# Designing a nanobody against a Microvirga DUF465 protein

Our target was a DUF465 domain-containing protein from Microvirga: MAVHVKYPLGHRVPNADGFYSSDILPLLQNILAELADLDFAHEKNLNRIRQSAADDAEKSAMIVRLRRQHRDMREPFVHELTTLRERIDTIFR

Our starting nanobody, numbered sequentially along its chain, was: QVQLQESGGGVVGPGGSLRLACAFSGRSSGLDIRAWFRQTPGEERDFVAAINWSGSLTSYGDFVEGRFTITRDNAKNTVNLQMNFLKPEDTADYYCAAVLWDSSGLADLYWGQGTQVTVSS

Structure prediction before any mutation:
Amino acid sequence: MAVHVKYPLGHRVPNADGFYSSDILPLLQNILAELADLDFAHEKNLNRIRQSAADDAEKSAMIVRLRRQHRDMREPFVHELTTLRERIDTIFR
Amino acid sequence: QVQLQESGGGVVGPGGSLRLACAFSGRSSGLDIRAWFRQTPGEERDFVAAINWSGSLTSYGDFVEGRFTITRDNAKNTVNLQMNFLKPEDTADYYCAAVLWDSSGLADLYWGQGTQVTVSS
Repeated sequence: MAVHVKYPLGHRVPNADGFYSSDILPLLQNILAELADLDFAHEKNLNRIRQSAADDAEKSAMIVRLRRQHRDMREPFVHELTTLRERIDTIFR
Repeated sequence: QVQLQESGGGVVGPGGSLRLACAFSGRSSGLDIRAWFRQTPGEERDFVAAINWSGSLTSYGDFVEGRFTITRDNAKNTVNLQMNFLKPEDTADYYCAAVLWDSSGLADLYWGQGTQVTVSS
């Protein structure tokens, strides 16, 4: 996945009286693409650990760390999705 | 428990058509976004299409070039992807996805298991 344009996580825009409504689709696409990239990379890394020669205790510790890292990297995009719902509700009620 | 199940994949010749469907089961607030992604072996997932809960807002990846149409049927709780003028480059696993907001307003992205589309050259 390549994301060519990223829109800033930012201050909530005015409501749907036409202000900034044209920006919502590119923003949504960017958020979904970033989350997809993170989730795909996470699955690949889990598979690498599962197929490695490490013992079960080492694999478990590696997986715990990987899940924490994945959650932390996802958090700003999940937050932006949460904020985006309010804009969608305002614009398209 | 949220579950997404894709169907309708298959093998088709270049220029052909397929219609993918995604059935959703689980708790729904009624305000969600449904999407399709695709993945070719060794590559990252590509955004294909998204649609909001009313169907009034849709978006497509650039490579779609007007060939695909996303629609939803909220009575059946399904989302569909009509794929026309298929090219060998469209060969991929296609994944249904949903953005759901829980009762506290927190969002997350959920994935189906995928359905294979093969466009033979």

Every structure here was computed, and every effect on binding was predicted from those models rather than measured.

## 1. L106P

We began in the binder's CDR3 with L106P, where Leu106 only grazed the target's Thr82. The variant was predicted to bind more loosely than the incumbent, our starting design. It gave no reliable binding pose, so we could only guess that proline's rigid ring disturbed the loop.

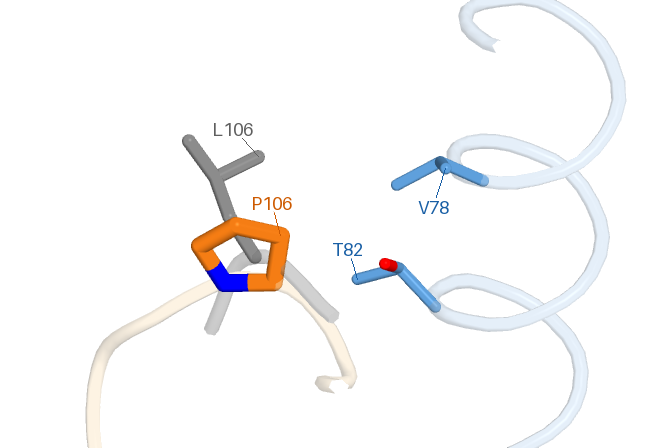
L106P beside the target's Val78 and Thr82, with the old side chain gray, the new one orange and target residues blue. These views use one predicted model apiece and draw its polar contacts as dashes; the discussion ignores those that don't recur across predictions.

## 2. A107M

Next door, A107M replaced an alanine that rested against the target's Leu81 and hydrogen-bonded through its backbone to Thr82. The prediction was a worse binder. The complex could not be modelled with confidence, perhaps because methionine needed more room than this close approach allowed.

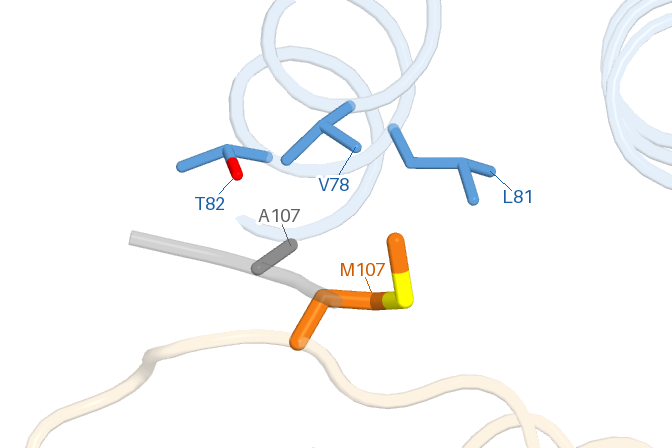
A107M with the target's Val78, Leu81 and Thr82.

## 3. A35Q

A35Q changed a CDR1 alanine that lightly brushed the target's Leu32. With this mutation, the model suggested, binding would be compromised. No dependable pose emerged, but a longer, polar side chain was plausibly a poor neighbour for that leucine.

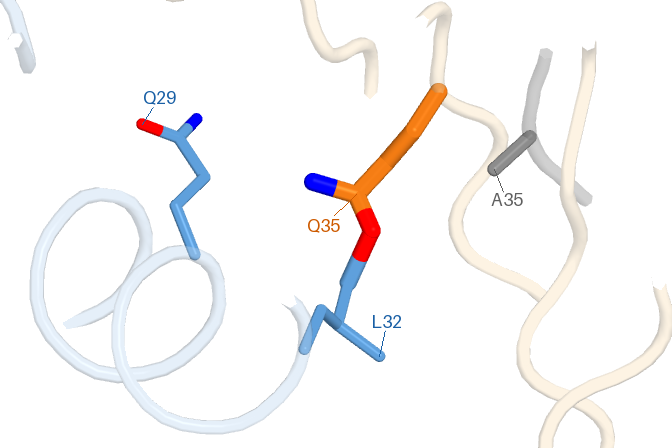
A35Q with the target's Gln29 and Leu32.

## 4. A107L

A107L returned to the alanine lying against the target's Leu81 and Thr82. It left the binder with a weaker predicted hold, and its placement was uncertain. Leucine is a natural partner for another leucine, so the likelier trouble was size.

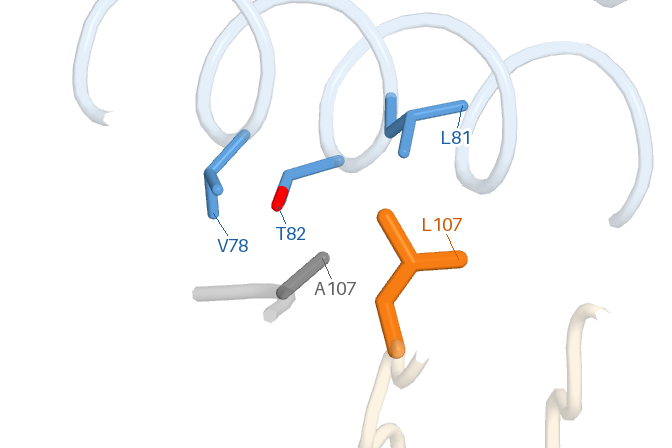
A107L with the target's Val78, Leu81 and Thr82.

## 5. V99Y

Elsewhere in CDR3, V99Y replaced a valine that also leaned on the target's Leu81. This pushed predicted binding downward. We had no trustworthy pose to inspect, though a large ring with a hydroxyl may have crowded a spot that suited compact, nonpolar valine.

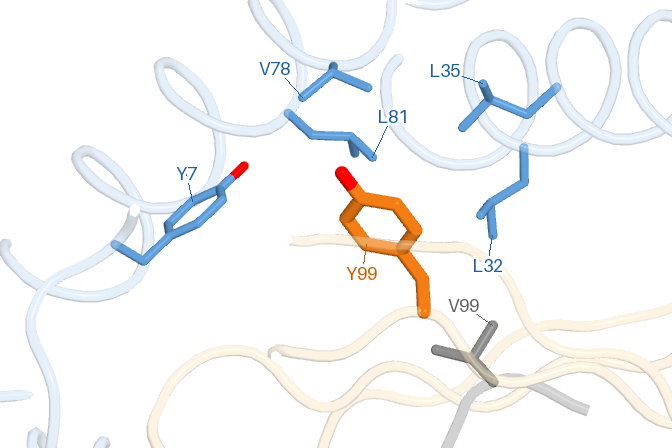
V99Y with the target's Tyr7, Leu32, Leu35, Val78 and Leu81.

## 6. A107F

A107F put an aromatic ring on the residue that met the target's Leu81 and Thr82. Predicted affinity fell relative to the incumbent, and again the pose was unresolved. Flexible, branched and aromatic replacements had now fared alike, suggesting that the backbone's approach to Thr82 depended on a small side chain.

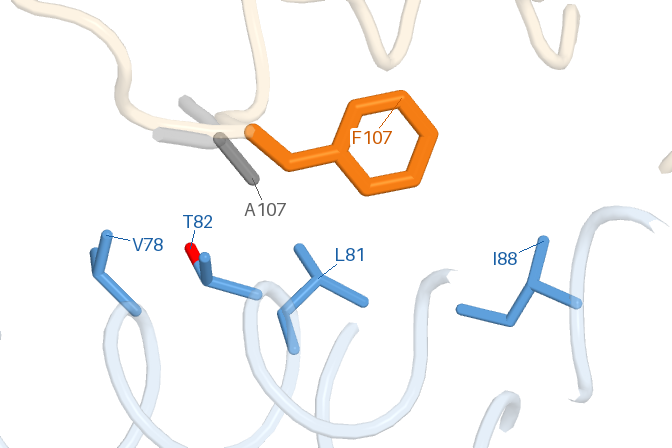
A107F with the target's Val78, Leu81, Thr82 and Ile88.

## 7. T58F

Now to CDR2, where T58F replaced a threonine in marginal contact with the target's Leu25. The variant came out on par with the incumbent in predicted binding. Phe58 also merely skimmed Leu25, so its extra surface apparently went unused. Threonine stayed.

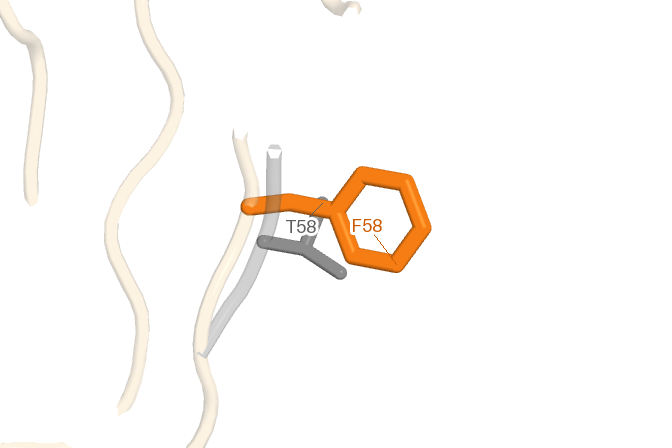
T58F, with no target residue near enough to be drawn.

## 8. L57I

L57I reshaped a CDR2 leucine that lay against the target's Phe92. The model called this a worse binder and offered no convincing pose. The two side chains are equally large and similarly oily, so isoleucine's branch next to the backbone may have spoiled the fit.

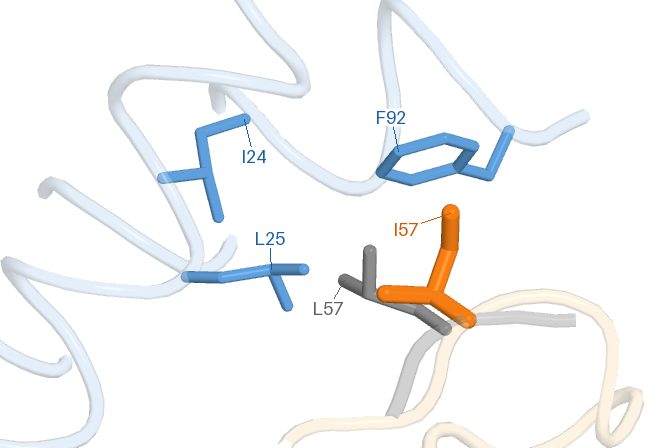
L57I with the target's Ile24, Leu25 and Phe92.

## 9. L31E

In CDR1, L31E put a negative charge where leucine had rested against the target's Arg85. Binding was predicted to be essentially untouched. Glu31 formed no salt bridge with that arginine and sat near the target's like-charged Asp89, while the binder's Leu109 gained contact with the target's Leu32. These changes may have cancelled, or this position may have mattered little. The incumbent stood.

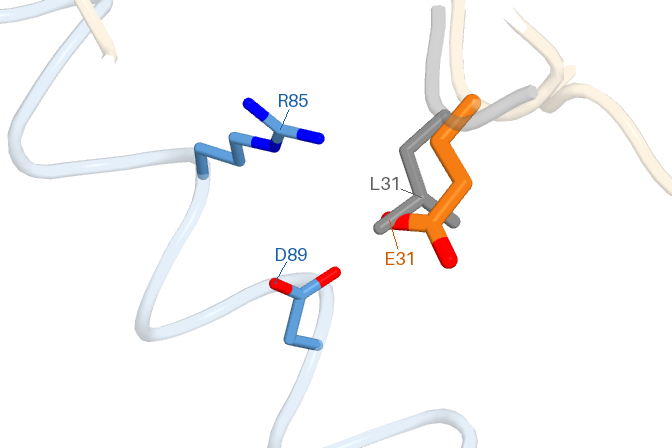
L31E with the target's Arg85 and Asp89.

## 10. S59I

S59I replaced a CDR2 serine that only just reached the target's Leu25 and Gln29. It left the binder holding the target far more tightly in the prediction, and became the new incumbent.

Ile59 settled against the target's Leu25, Leu28 and Gln29. Those residues share one face of a helix, and isoleucine probably covered nonpolar surface that little, polar serine could not. The neighbours responded too: the binder's Leu57 now met the target's Leu28, and its Asn52 hydrogen-bonded to the backbone of the target's Phe92. One side chain seemed to have helped seat the whole loop.

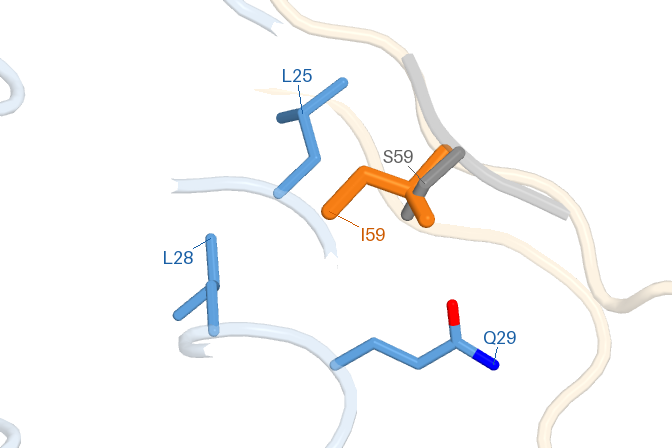
S59I with the target's Leu25, Leu28 and Gln29.

## 11. S56A

On that background, S56A removed the hydroxyl from a CDR2 serine that touched the target's Phe92 and hydrogen-bonded to its backbone. This moved predicted binding upward, and we carried it forward.

Ala56 kept the contact with Phe92, while the binder's Ser54 took up a hydrogen bond to that same backbone. So the target still had a polar partner, and its phenylalanine now had a nonpolar neighbour, which may explain the gain.

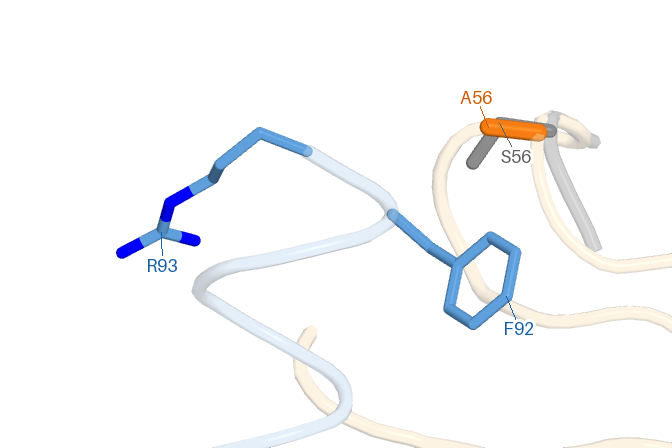
S56A with the target's Phe92 and Arg93.

## 12. N52Q

N52Q lengthened the CDR2 asparagine that hydrogen-bonded to the backbone of the target's Phe92. Predicted affinity fell sharply relative to the incumbent.

Gln52 made only glancing contact with the target's Ile88 and Phe92, and the hydrogen bond was gone. So were those from the binder's Ser54 to the Phe92 backbone and from its Trp101 to the Leu81 backbone. The amide was the same, but one extra carbon probably misplaced it and unsettled the surrounding interface.

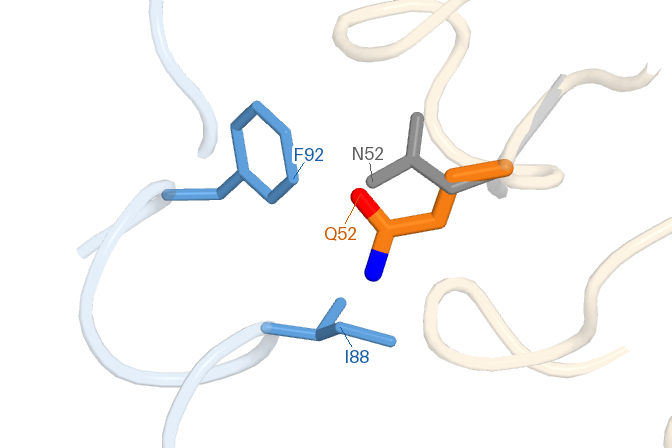
N52Q with the target's Ile88 and Phe92, the old binder laid onto the new pose.

## 13. T58I

T58I revisited the threonine at the fringe of the target's Leu25. The variant was predicted to be tighter than the incumbent and took its place. Yet Ile58 had no consistent contact with the target, so the contacts did not explain the result. An effect on the binder's own shape was possible, but the neutral phenylalanine had been tried on an earlier background, which limited the comparison.

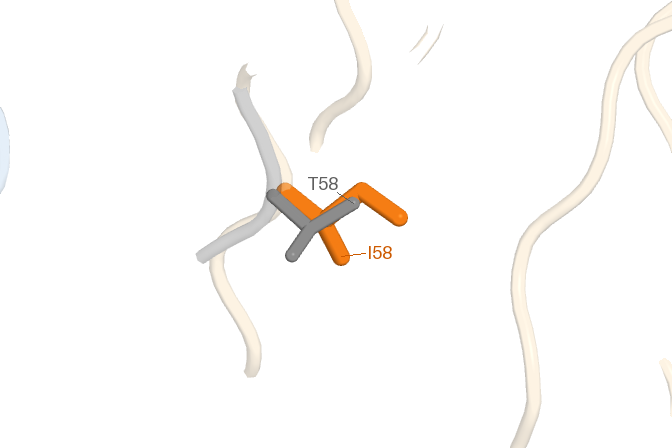
T58I, with no target residue close enough to show.

## 14. L57D

L57D put a charge on the leucine that by now nestled among the target's Leu25, Leu28 and Phe92. The prediction was a far worse binder, with no credible pose. Aspartate would give up those nonpolar contacts and pay to shed its water among oily neighbours. Together with the isoleucine result, this suggested that both shape and hydrophobicity mattered here.

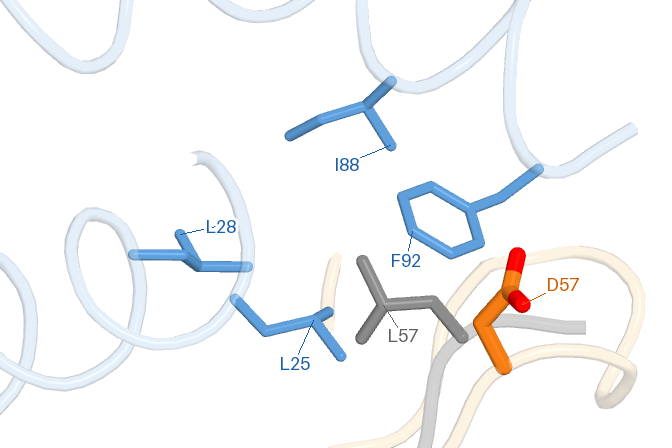
L57D with the target's Leu25, Leu28, Ile88 and Phe92, the variant laid onto the earlier design's pose.

## 15. L31Y

L31Y replaced the CDR1 leucine, which in this incumbent only brushed the target's Arg85 and Asp89. The model expected binding to be about unchanged. Tyr31 did lie more fully against both residues, but extra contact with flexible, charged side chains apparently bought little. We kept leucine.

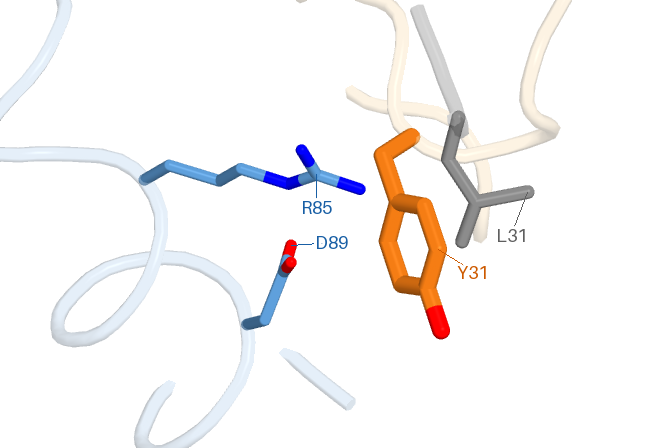
L31Y with the target's Arg85 and Asp89.

## 16. S29N

Nearby, S29N changed a serine in faint contact with the target's Arg85. It left the binder holding on about as tightly in the prediction. Asn29 found no lasting partner on the target, as we might expect of a polar swap at the rim, and it was not kept.

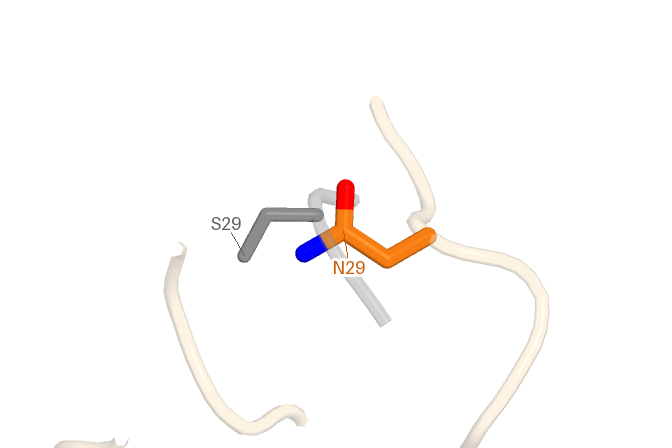
S29N, with no target residue within drawing range.

## 17. W53R

W53R exchanged a CDR2 tryptophan that had no regular contact with the target. This moved predicted binding essentially nowhere. Arg53 likewise stayed off the target, which probably explained the tolerance for so different a side chain. The binder's Leu31 gained contacts with the target's Arg85 and Ile88, and its Trp101 with Ile88, but the incumbent remained.

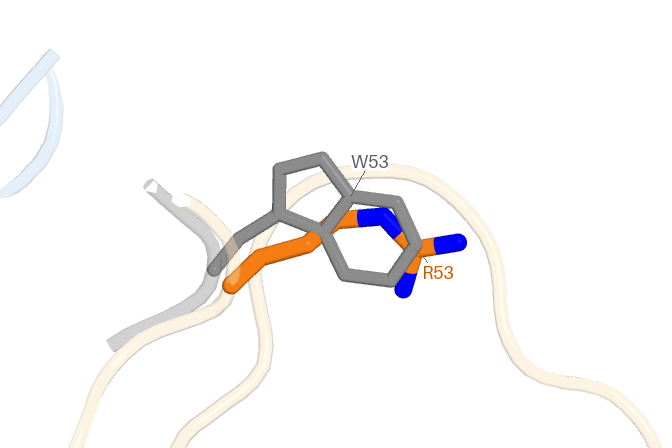
W53R, with no target residue near enough to appear.

## What this target wanted

The best design came from round 13 and carried S56A+T58I+S59I. It had a confidently modelled interface and was predicted to bind far better than the start.

Its sequence was: QVQLQESGGGVVGPGGSLRLACAFSGRSSGLDIRAWFRQTPGEERDFVAAINWSGALIIYGDFVEGRFTITRDNAKNTVNLQMNFLKPEDTADYYCAAVLWDSSGLADLYWGQGTQVTVSS

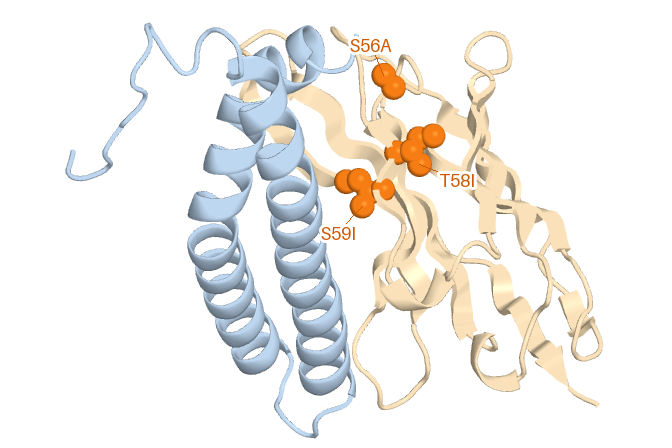
The whole final complex, with the target pale blue, the binder pale orange and side chains that differ from the start as orange spheres.

The predictions favored well-fitted nonpolar side chains over the target's Leu25, Leu28 and Phe92: isoleucine at binder position 59, leucine at 57 and alanine at 56. Beside them, the binder's Asn52 and Ser54 supplied hydrogen bonds to the backbone at the target's C-terminal end. Isoleucine was also favored at 58, for reasons we could not see.

Against the target's Leu81 and Thr82, the models preferred the binder's compact Val99 and Ala107. Other modelled contacts went untested by mutation. In CDR3, Trp101 hydrogen-bonded to the target's Leu81 backbone, and Asp108 formed a salt bridge with its Arg74. In the framework, Phe37 and Trp111 covered the target helix from Leu32 to Phe40, and Arg45 paired with its Asp37.

The predictions argued against bulk at binder positions 35, 99 and 107, proline at 106, a longer amide at 52, and isoleucine or aspartate at 57. The swaps tried at 29, 31 and 53 made little difference. The largest predicted gain came from giving a small polar residue, already facing a nonpolar patch, a hydrophobic side chain long enough to reach it.